Reshaping a nanobody against a beta/gamma crystallin domain

We begin with a 122-residue nanobody, modelled with its three CDR loops and part of its framework against a Streptomyces killer toxin-like beta/gamma crystallin domain-containing protein from Catellatospora coxensis.

The target: MGRRTSWYRSLRMTGVALAAAAVAATVVPAPAHATYVVHCETKASQIHATAGSWCFAGTGSIPVNIPQTSLVLAGDRNLLVEFSDGSSVKVNAWAIRSVCVQIFNSCVPRNTVRITRS

The starting nanobody: QVQLVESGGGLVQAGASLRLSCAASGSISDDLGNIMGWYRQAPGKQRELVAAIYLRIGITNYADSVKGRFTISRDRAKNMVYLQMNSLKPEDTAVYYCNFLAPRGIRVLESWGQGTQVTVSS

Here is the predicted structure of the unmutated complex.
Amino acid sequence: MGRRTSWYRSLRMTGVALAAAAVAATVVPAPAHATYVVHCETKASQIHATAGSWCFAGTGSIPVNIPQTSLVLAGDRNLLVEFSDGSSVKVNAWAIRSVCVQIFNSCVPRNTVRITRS
Amino acid sequence: QVQLVESGGGLVQAGASLRLSCAASGSISDDLGNIMGWYRQAPGKQRELVAAIYLRIGITNYADSVKGRFTISRDRAKNMVYLQMNSLKPEDTAVYYCNFLAPRGIRVLESWGQGTQVTVSS
Repeated sequence: MGRRTSWYRSLRMTGVALAAAAVAATVVPAPAHATYVVHCETKASQIHATAGSWCFAGTGSIPVNIPQTSLVLAGDRNLLVEFSDGSSVKVNAWAIRSVCVQIFNSCVPRNTVRITRS
Repeated sequence: QVQLVESGGGLVQAGASLRLSCAASGSISDDLGNIMGWYRQAPGKQRELVAAIYLRIGITNYADSVKGRFTISRDRAKNMVYLQMNSLKPEDTAVYYCNFLAPRGIRVLESWGQGTQVTVSS
């Protein structure tokens, strides 16, 4: 029987009372995956794209694949949005940014590949 | 659901002012994150954000091209949002649309008005 202590080991610097020491060790969760997709609630960050809107809560960084992003709403946290072309935009809390690129009198949407809430 | 009606557009000379109004009907709550705003679309261009206001907290956002000249405001009692446009330039010529955004469940609900034309002659 493989025991499930591998992730438990990282948190079981300790053991059962898992609760006791291991839990204390997990007080530092993996922040890179703390941001997550949620219902579009009032405080959430929003990514608006041709196919619809995506909403995020929590803090930290999450890879995404949202083609044709045109508008970004930061919500209650500062937001860094990274695009497939290597560019990025910082959007302060409660700010709203158009993120398309103006080319030949057209606003060309960008593909969002990562967001970071802080 | 929310219905939006814009008014106040017209033809003006460069340097003039206009005030656009957006009347909202239906159920509008002051939920945190509910936003009303103005977008514009010039011929041959994509619709772009001009100004927006978070209805409950009053935080405003402006496109760089209009900062210092345009002011968005609201009258909560009348369910109205206004865009005061000062020092108008020919490049401000566009159809202006009122918009309402409301996060709701897994979606963001969007409502759009029919638009009002603003033409600024040089």

Numbering is sequential along each chain, with no antibody scheme. CDR2 gathers around the target's hydrophobic Trp94 and Ile96, while CDR3 hydrogen-bonds to the backbone of target Cys40 and covers His48. Every structure here is predicted, and every change in binding is a computational model's judgment, with nothing measured. Each round alters the best design so far, which we call the reference. Substitutions are always in the binder, and the residues they touch are the target's.

1. We try Val108→Leu in CDR3, where valine rests against Cys40, His48 and Ser53. The variant is superior by the score and becomes the reference. Leucine keeps Cys40 and His48 and trades Ser53 for target Gln46, so its extra reach probably fills this spot better.

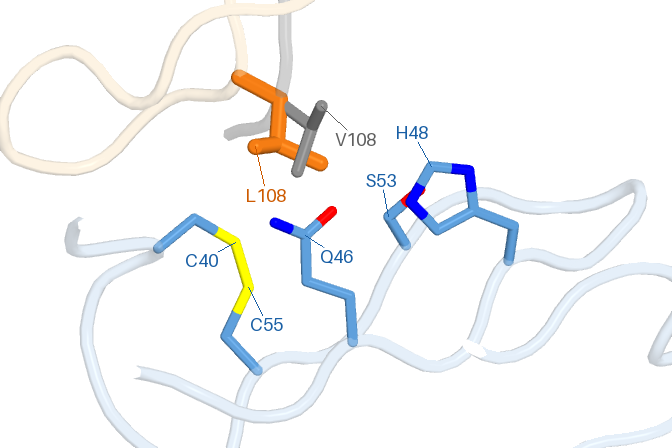
Val108→Leu beside Cys40, Gln46, His48 and Ser53, with the old side chain gray, the new one orange and target residues blue. Only one of the repeated predictions is pictured each time, with dashes for its possible hydrogen bonds; a bond that most other predictions lack is treated as absent in the text.

2. Ala52→Leu enlarges a CDR2 residue that just grazes Ile96. By the score it is far inferior, and we keep alanine. No reliable binding pose emerges, perhaps because there is no room for leucine.

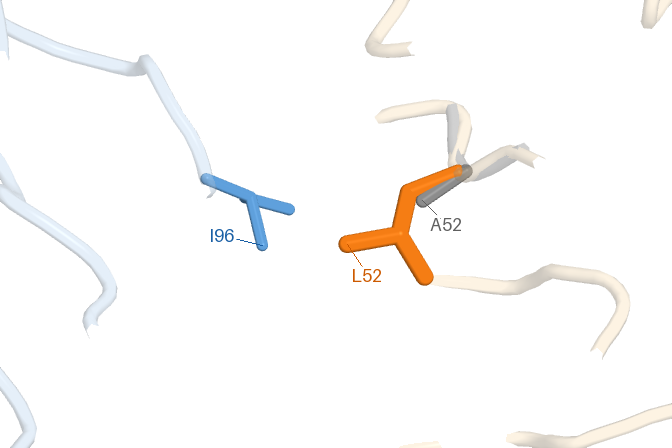
Ala52→Leu, laid onto the earlier pose, near target Ile96.

3. We pair Ile57→Leu, at a CDR2 contact with Trp94, with Arg107→Asn, where CDR3 brushes Cys40. The pair is inferior and is dropped. Leu57 still meets Trp94, but Asn107 has no lasting contact, and binder Pro103 leaves Glu41. CDR3 may have loosened, though neither substitution is tested alone.

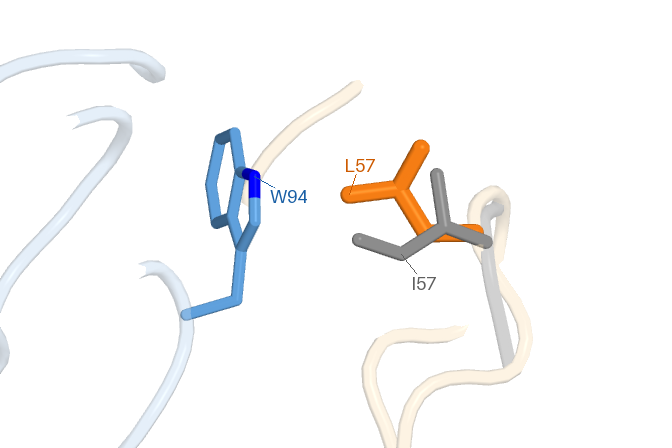
Ile57→Leu beside target Trp94.

4. Next come Gly33→Ile, where CDR1 skims Thr42, and Ile106→Glu, where CDR3 leans on His39. The result is far inferior, so the reference stands. The model cannot place this binder with confidence; either the added bulk or the negative charge could be responsible.

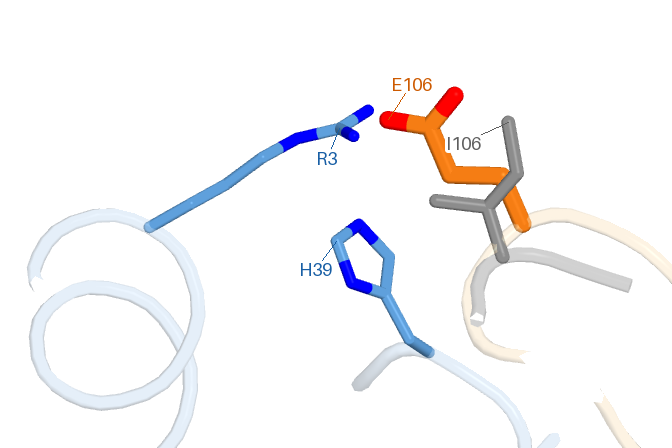
Ile106→Glu, laid onto the earlier pose, near target Arg3 and His39.

5. Tyr54→Phe removes the hydroxyl from a CDR2 ring lying against Trp94 and Ile96. This proves far inferior, with no dependable pose. The hydroxyl seems to matter, although tyrosine's contacts do not reveal why.

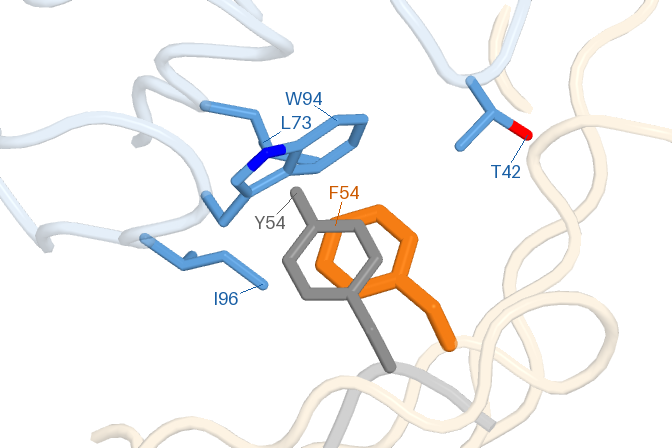
Tyr54→Phe among target Thr42, Leu73, Trp94 and Ile96.

6. Tyr54→Ser offers the same patch a hydroxyl without a ring. It too is far inferior, and tyrosine stays. The pose is again uncertain, plausibly because serine is too small and polar to cover Trp94 and Ile96.

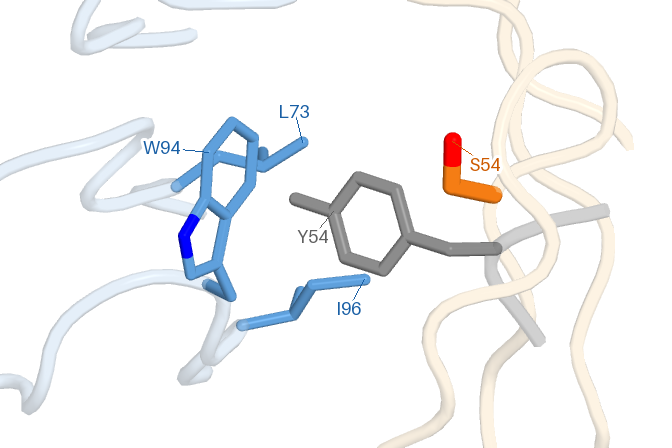
Tyr54→Ser near target Leu73, Trp94 and Ile96.

7. In CDR1, Leu32→Phe replaces a side chain touching Lys43 and Trp94. The score rates it far inferior, and we set it aside. No convincing pose appears, suggesting that this arrangement cannot accommodate the larger ring.

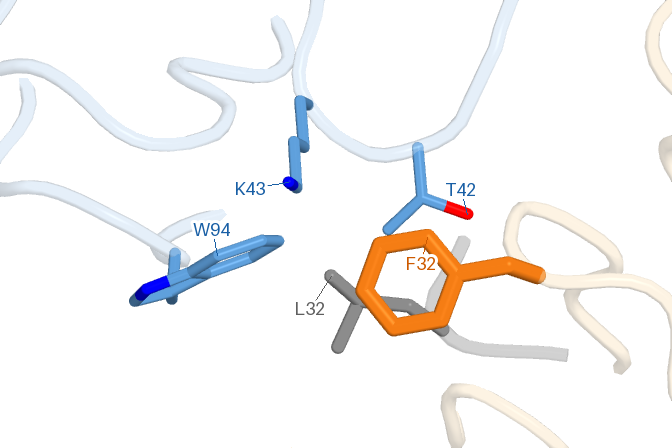
Leu32→Phe near target Thr42, Lys43 and Trp94.

8. Ile57→Leu returns alongside Ile106→Arg; the two isoleucines contact Trp94 and His39, respectively. This combination is superior, and both substitutions carry forward. Each new residue keeps the same partner, so the contacts do not explain the gain. Comparison with round 3 suggests that the substitution accompanying Leu57 makes the difference.

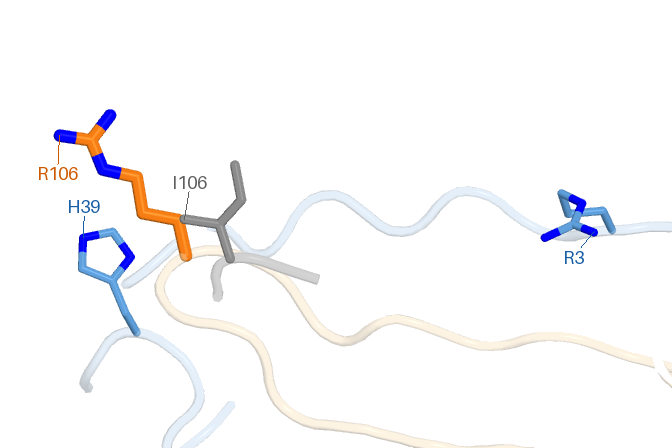
Ile106→Arg near target Arg3 and His39.

9. Within CDR3 we make Leu101→Pro, at a His48 contact, and Arg107→Tyr, at a glancing contact with Cys40. The design is superior by the score and is our new reference. The pose shifts: Pro101 keeps His48, Tyr107 and Arg106 form backbone hydrogen bonds to Ser53, and binder Ile35 and Tyr54 gain Leu73, while Leu32 leaves Trp94. Pairing with the target strand at Ser53 probably helps, and proline may stiffen the loop.

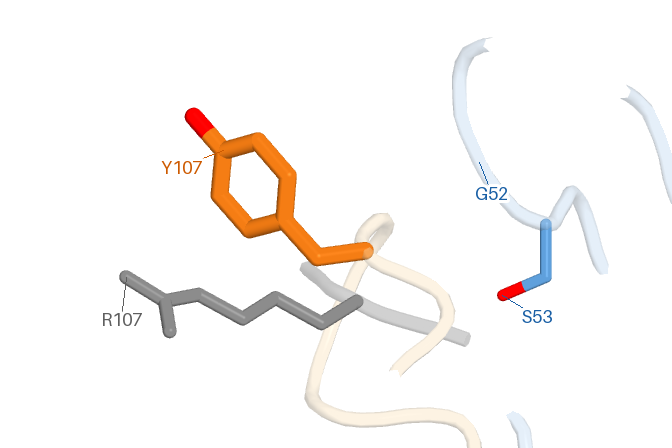
Arg107→Tyr near target Gly52 and Ser53, overlaid in the new pose.

10. Asp31→Tyr changes a CDR1 residue that brushes Glu41, and Leu108→Pro changes one lying on His48, Gly52 and Ser53. Together they are far inferior, and neither is kept. In the shifted pose, neither new residue holds a contact, and binder Pro101 loses His48. Losing leucine's packing is a likely contributor.

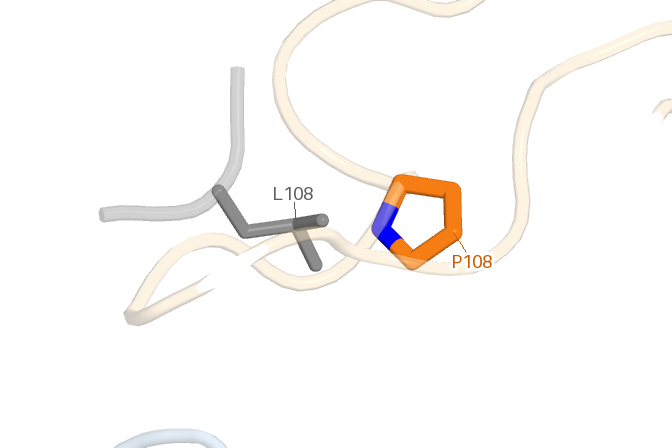
Leu108→Pro, overlaid in the new pose, with no target residue close enough to draw.

11. We combine Leu32→Phe, at a position now without a steady partner, with Tyr107→Ile, at a backbone hydrogen bond to Ser53. The pair comes out superior and joins the reference. Phe32 lightly touches Cys40, Glu41, Thr42 and target Gln46, Ile107 skims Gly52 and Ser53, and binder Gly105 gains a backbone hydrogen bond to Ser53. The shift in round 9 may have made room for phenylalanine, but we cannot divide the credit.

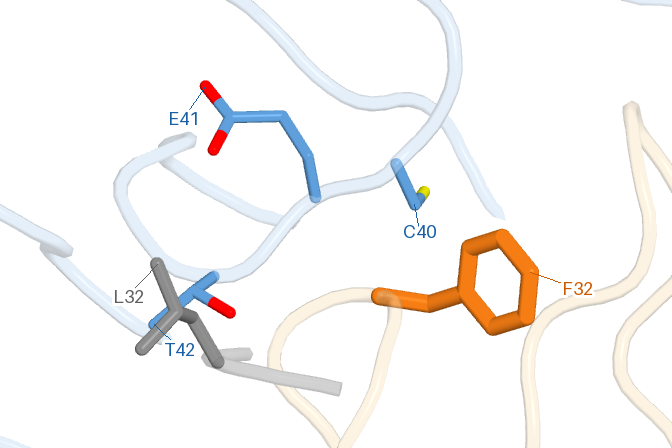
Leu32→Phe near target Cys40, Glu41 and Thr42, overlaid in the new pose.

12. Arg56→Asn alters a CDR2 contact with Thr42, while Arg104→Glu reverses a CDR3 charge that has no regular partner. This is far inferior, and both arginines stay. Asn56 scarcely reaches Thr42, Glu104 finds no steady partner, and CDR3 loses contacts with Cys40, His48 and Ser53. Repulsion from nearby target Glu41 is one possible cause.

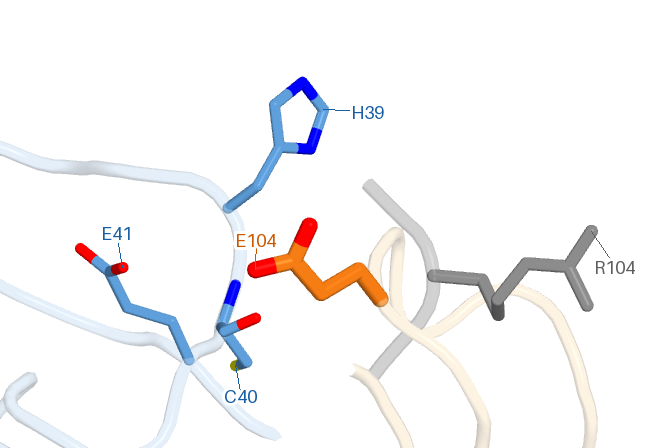
Arg104→Glu near target His39, Cys40 and Glu41, overlaid in the new pose.

13. Ile107→Ser shrinks a residue that only grazes Gly52 and Ser53. By the score the variant is far inferior, so we retain isoleucine. The pose moves, serine makes no stable contact, and binder Gly105 and Arg106 lose their bonds to Ser53. A larger side chain here may support the loop's shape.

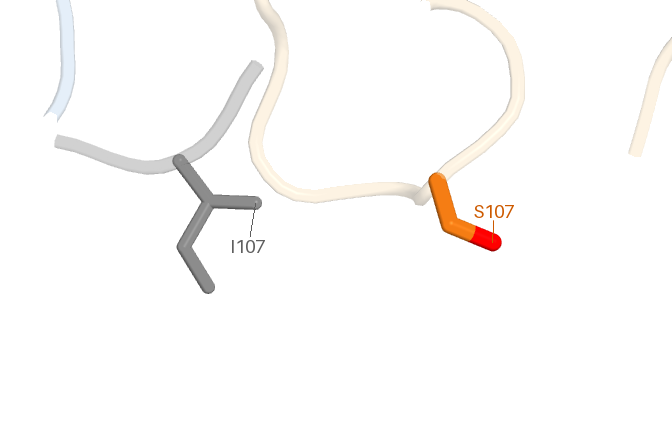
Ile107→Ser, overlaid in the new pose, with no target residue in drawing range.

14. Leu57→Val shortens a side chain on Thr42 and Trp94, and Arg106→Ser replaces a residue that pairs with Ser53 and lies against target Trp54. The outcome is far inferior, leaving the reference unchanged. As the binder shifts, Val57 keeps only Thr42, Ser106 merely brushes Ser53, and CDR3 loses packing on His48. Both positions may need their length.

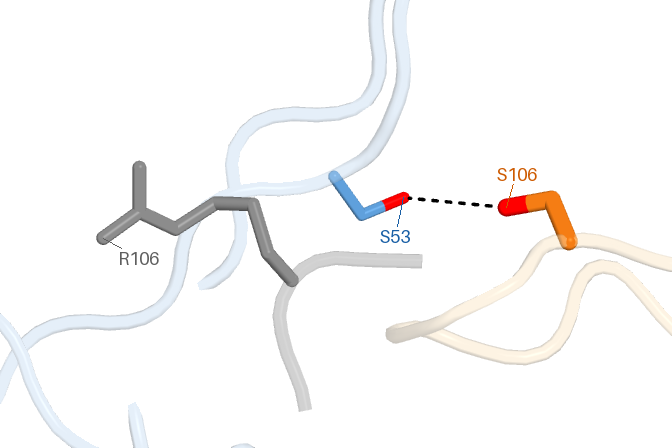
Arg106→Ser near target Ser53, overlaid in the new pose.

15. Now we try Tyr54→Thr, where the ring spans Leu73, Trp94 and Ile96, with Pro101→Val, on His48. The pair is far inferior and is discarded. Val101 retains His48 in a shifted pose, but Thr54 reaches only Ile96, and binder Asn61 loses its hydrogen bond to Trp94. New framework hydrogen bonds apparently cannot compensate.

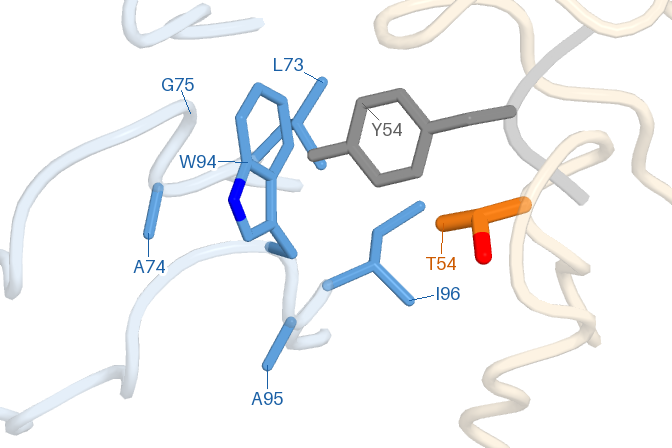
Tyr54→Thr among target Leu73, Trp94, Ala95 and Ile96.

16. Tyr54→Leu, on that same patch, comes with Phe32→Lys, at the light contacts around Glu41. The score finds this far inferior too, and we keep neither. Lys32 still touches only lightly, while Leu54 holds Trp94 alone. Hydrophobicity without tyrosine's breadth seems insufficient, though lysine may share the blame.

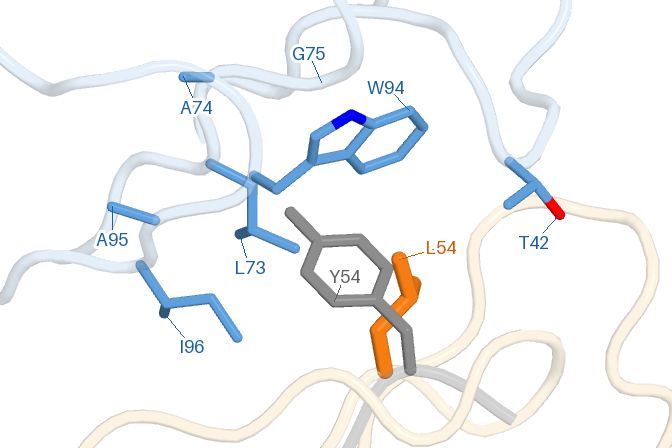
Tyr54→Leu among target Thr42, Leu73, Trp94 and Ile96.

17. Leu108→Thr puts a smaller, polar residue where leucine covers His48, Gly52 and Ser53. It is far inferior, so leucine remains. Threonine has no persistent contact, and the binder's framework Gln46 loses target Cys107. As in round 1, hydrophobic reach appears to count.

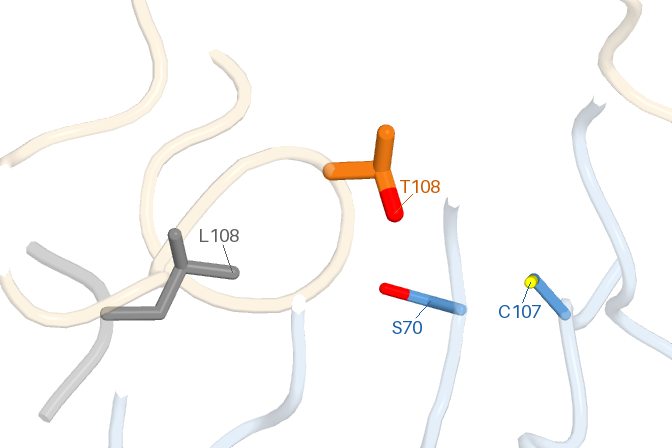
Leu108→Thr with target Ser70 and Cys107, overlaid in the new pose.

18. Gly33→Asp adds a side chain where CDR1 makes a backbone hydrogen bond to target Gln46. The variant is far inferior and goes no further. Aspartate bonds to Thr42 instead, but the pose shifts, and binder Ile35, Tyr54 and Pro101 lose Ile96, Leu73 and His48, respectively. The new hydrogen bonds probably cannot repay that lost packing.

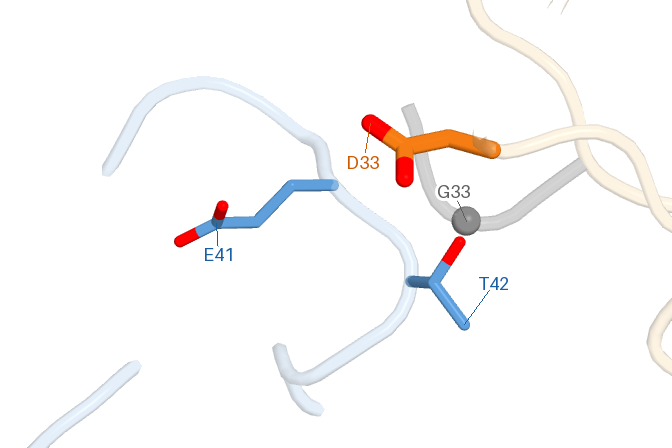
Gly33→Asp near target Glu41 and Thr42, overlaid in the new pose.

19. Gly105→Leu replaces the CDR3 glycine that hydrogen-bonds to Ser53. By the score it is far inferior, and glycine stays. Leucine finds no steady partner in the altered pose, binder Arg106 loses Ser53 and Trp54, and Leu108 leaves His48. The loop likely needs glycine's small size or flexibility to lie along the strand.

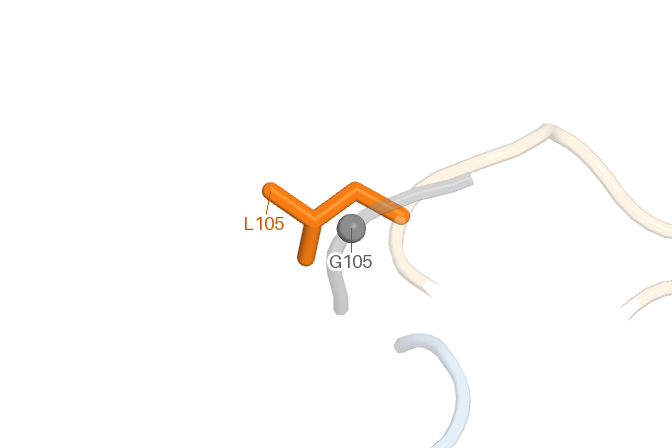
Gly105→Leu, overlaid in the new pose, with no target residue near enough to show.

The best design overall comes from round 11 and is far superior to the start by the score, with a confidently predicted interface. Relative to the start, it carries Leu32→Phe, Ile57→Leu, Leu101→Pro, Ile106→Arg, Arg107→Ile and Val108→Leu.

Its sequence: QVQLVESGGGLVQAGASLRLSCAASGSISDDFGNIMGWYRQAPGKQRELVAAIYLRLGITNYADSVKGRFTISRDRAKNMVYLQMNSLKPEDTAVYYCNFPAPRGRILLESWGQGTQVTVSS

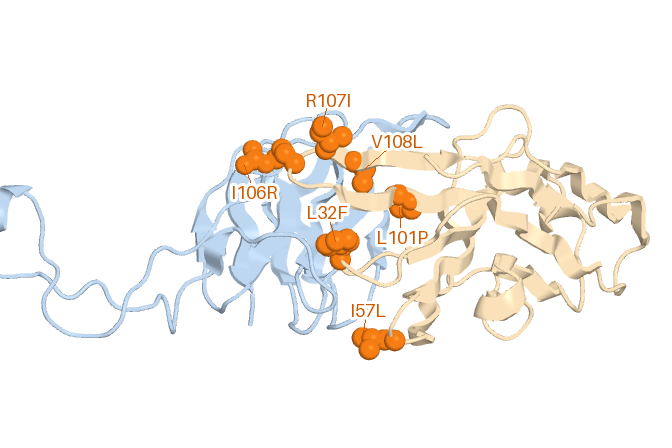
The final complex, with the target pale blue, the binder pale orange and side chains that differ from the start as orange spheres.

So what does this target want? The predictions favor covering two surfaces. Over the target's Leu73, Trp94 and Ile96, they favor tyrosine at binder position 54, surrounded by aliphatic Ile35, Leu57 and Ile59, with Asn61 hydrogen-bonding to the target backbone. Along the target's His48, Ser53 and Trp54, they favor a CDR3 with backbone hydrogen bonds from Gly105 and Arg106, nonpolar packing from Pro101, Pro103 and Leu108, and a substantial side chain at 107.

The predictions argue against replacing binder Tyr54, enlarging Gly33, Ala52 or Gly105, shrinking Ile107 or Leu108, and giving up Arg56 and Arg104 together. They also disfavor new hydrogen bonds that come at the cost of the packing already in place.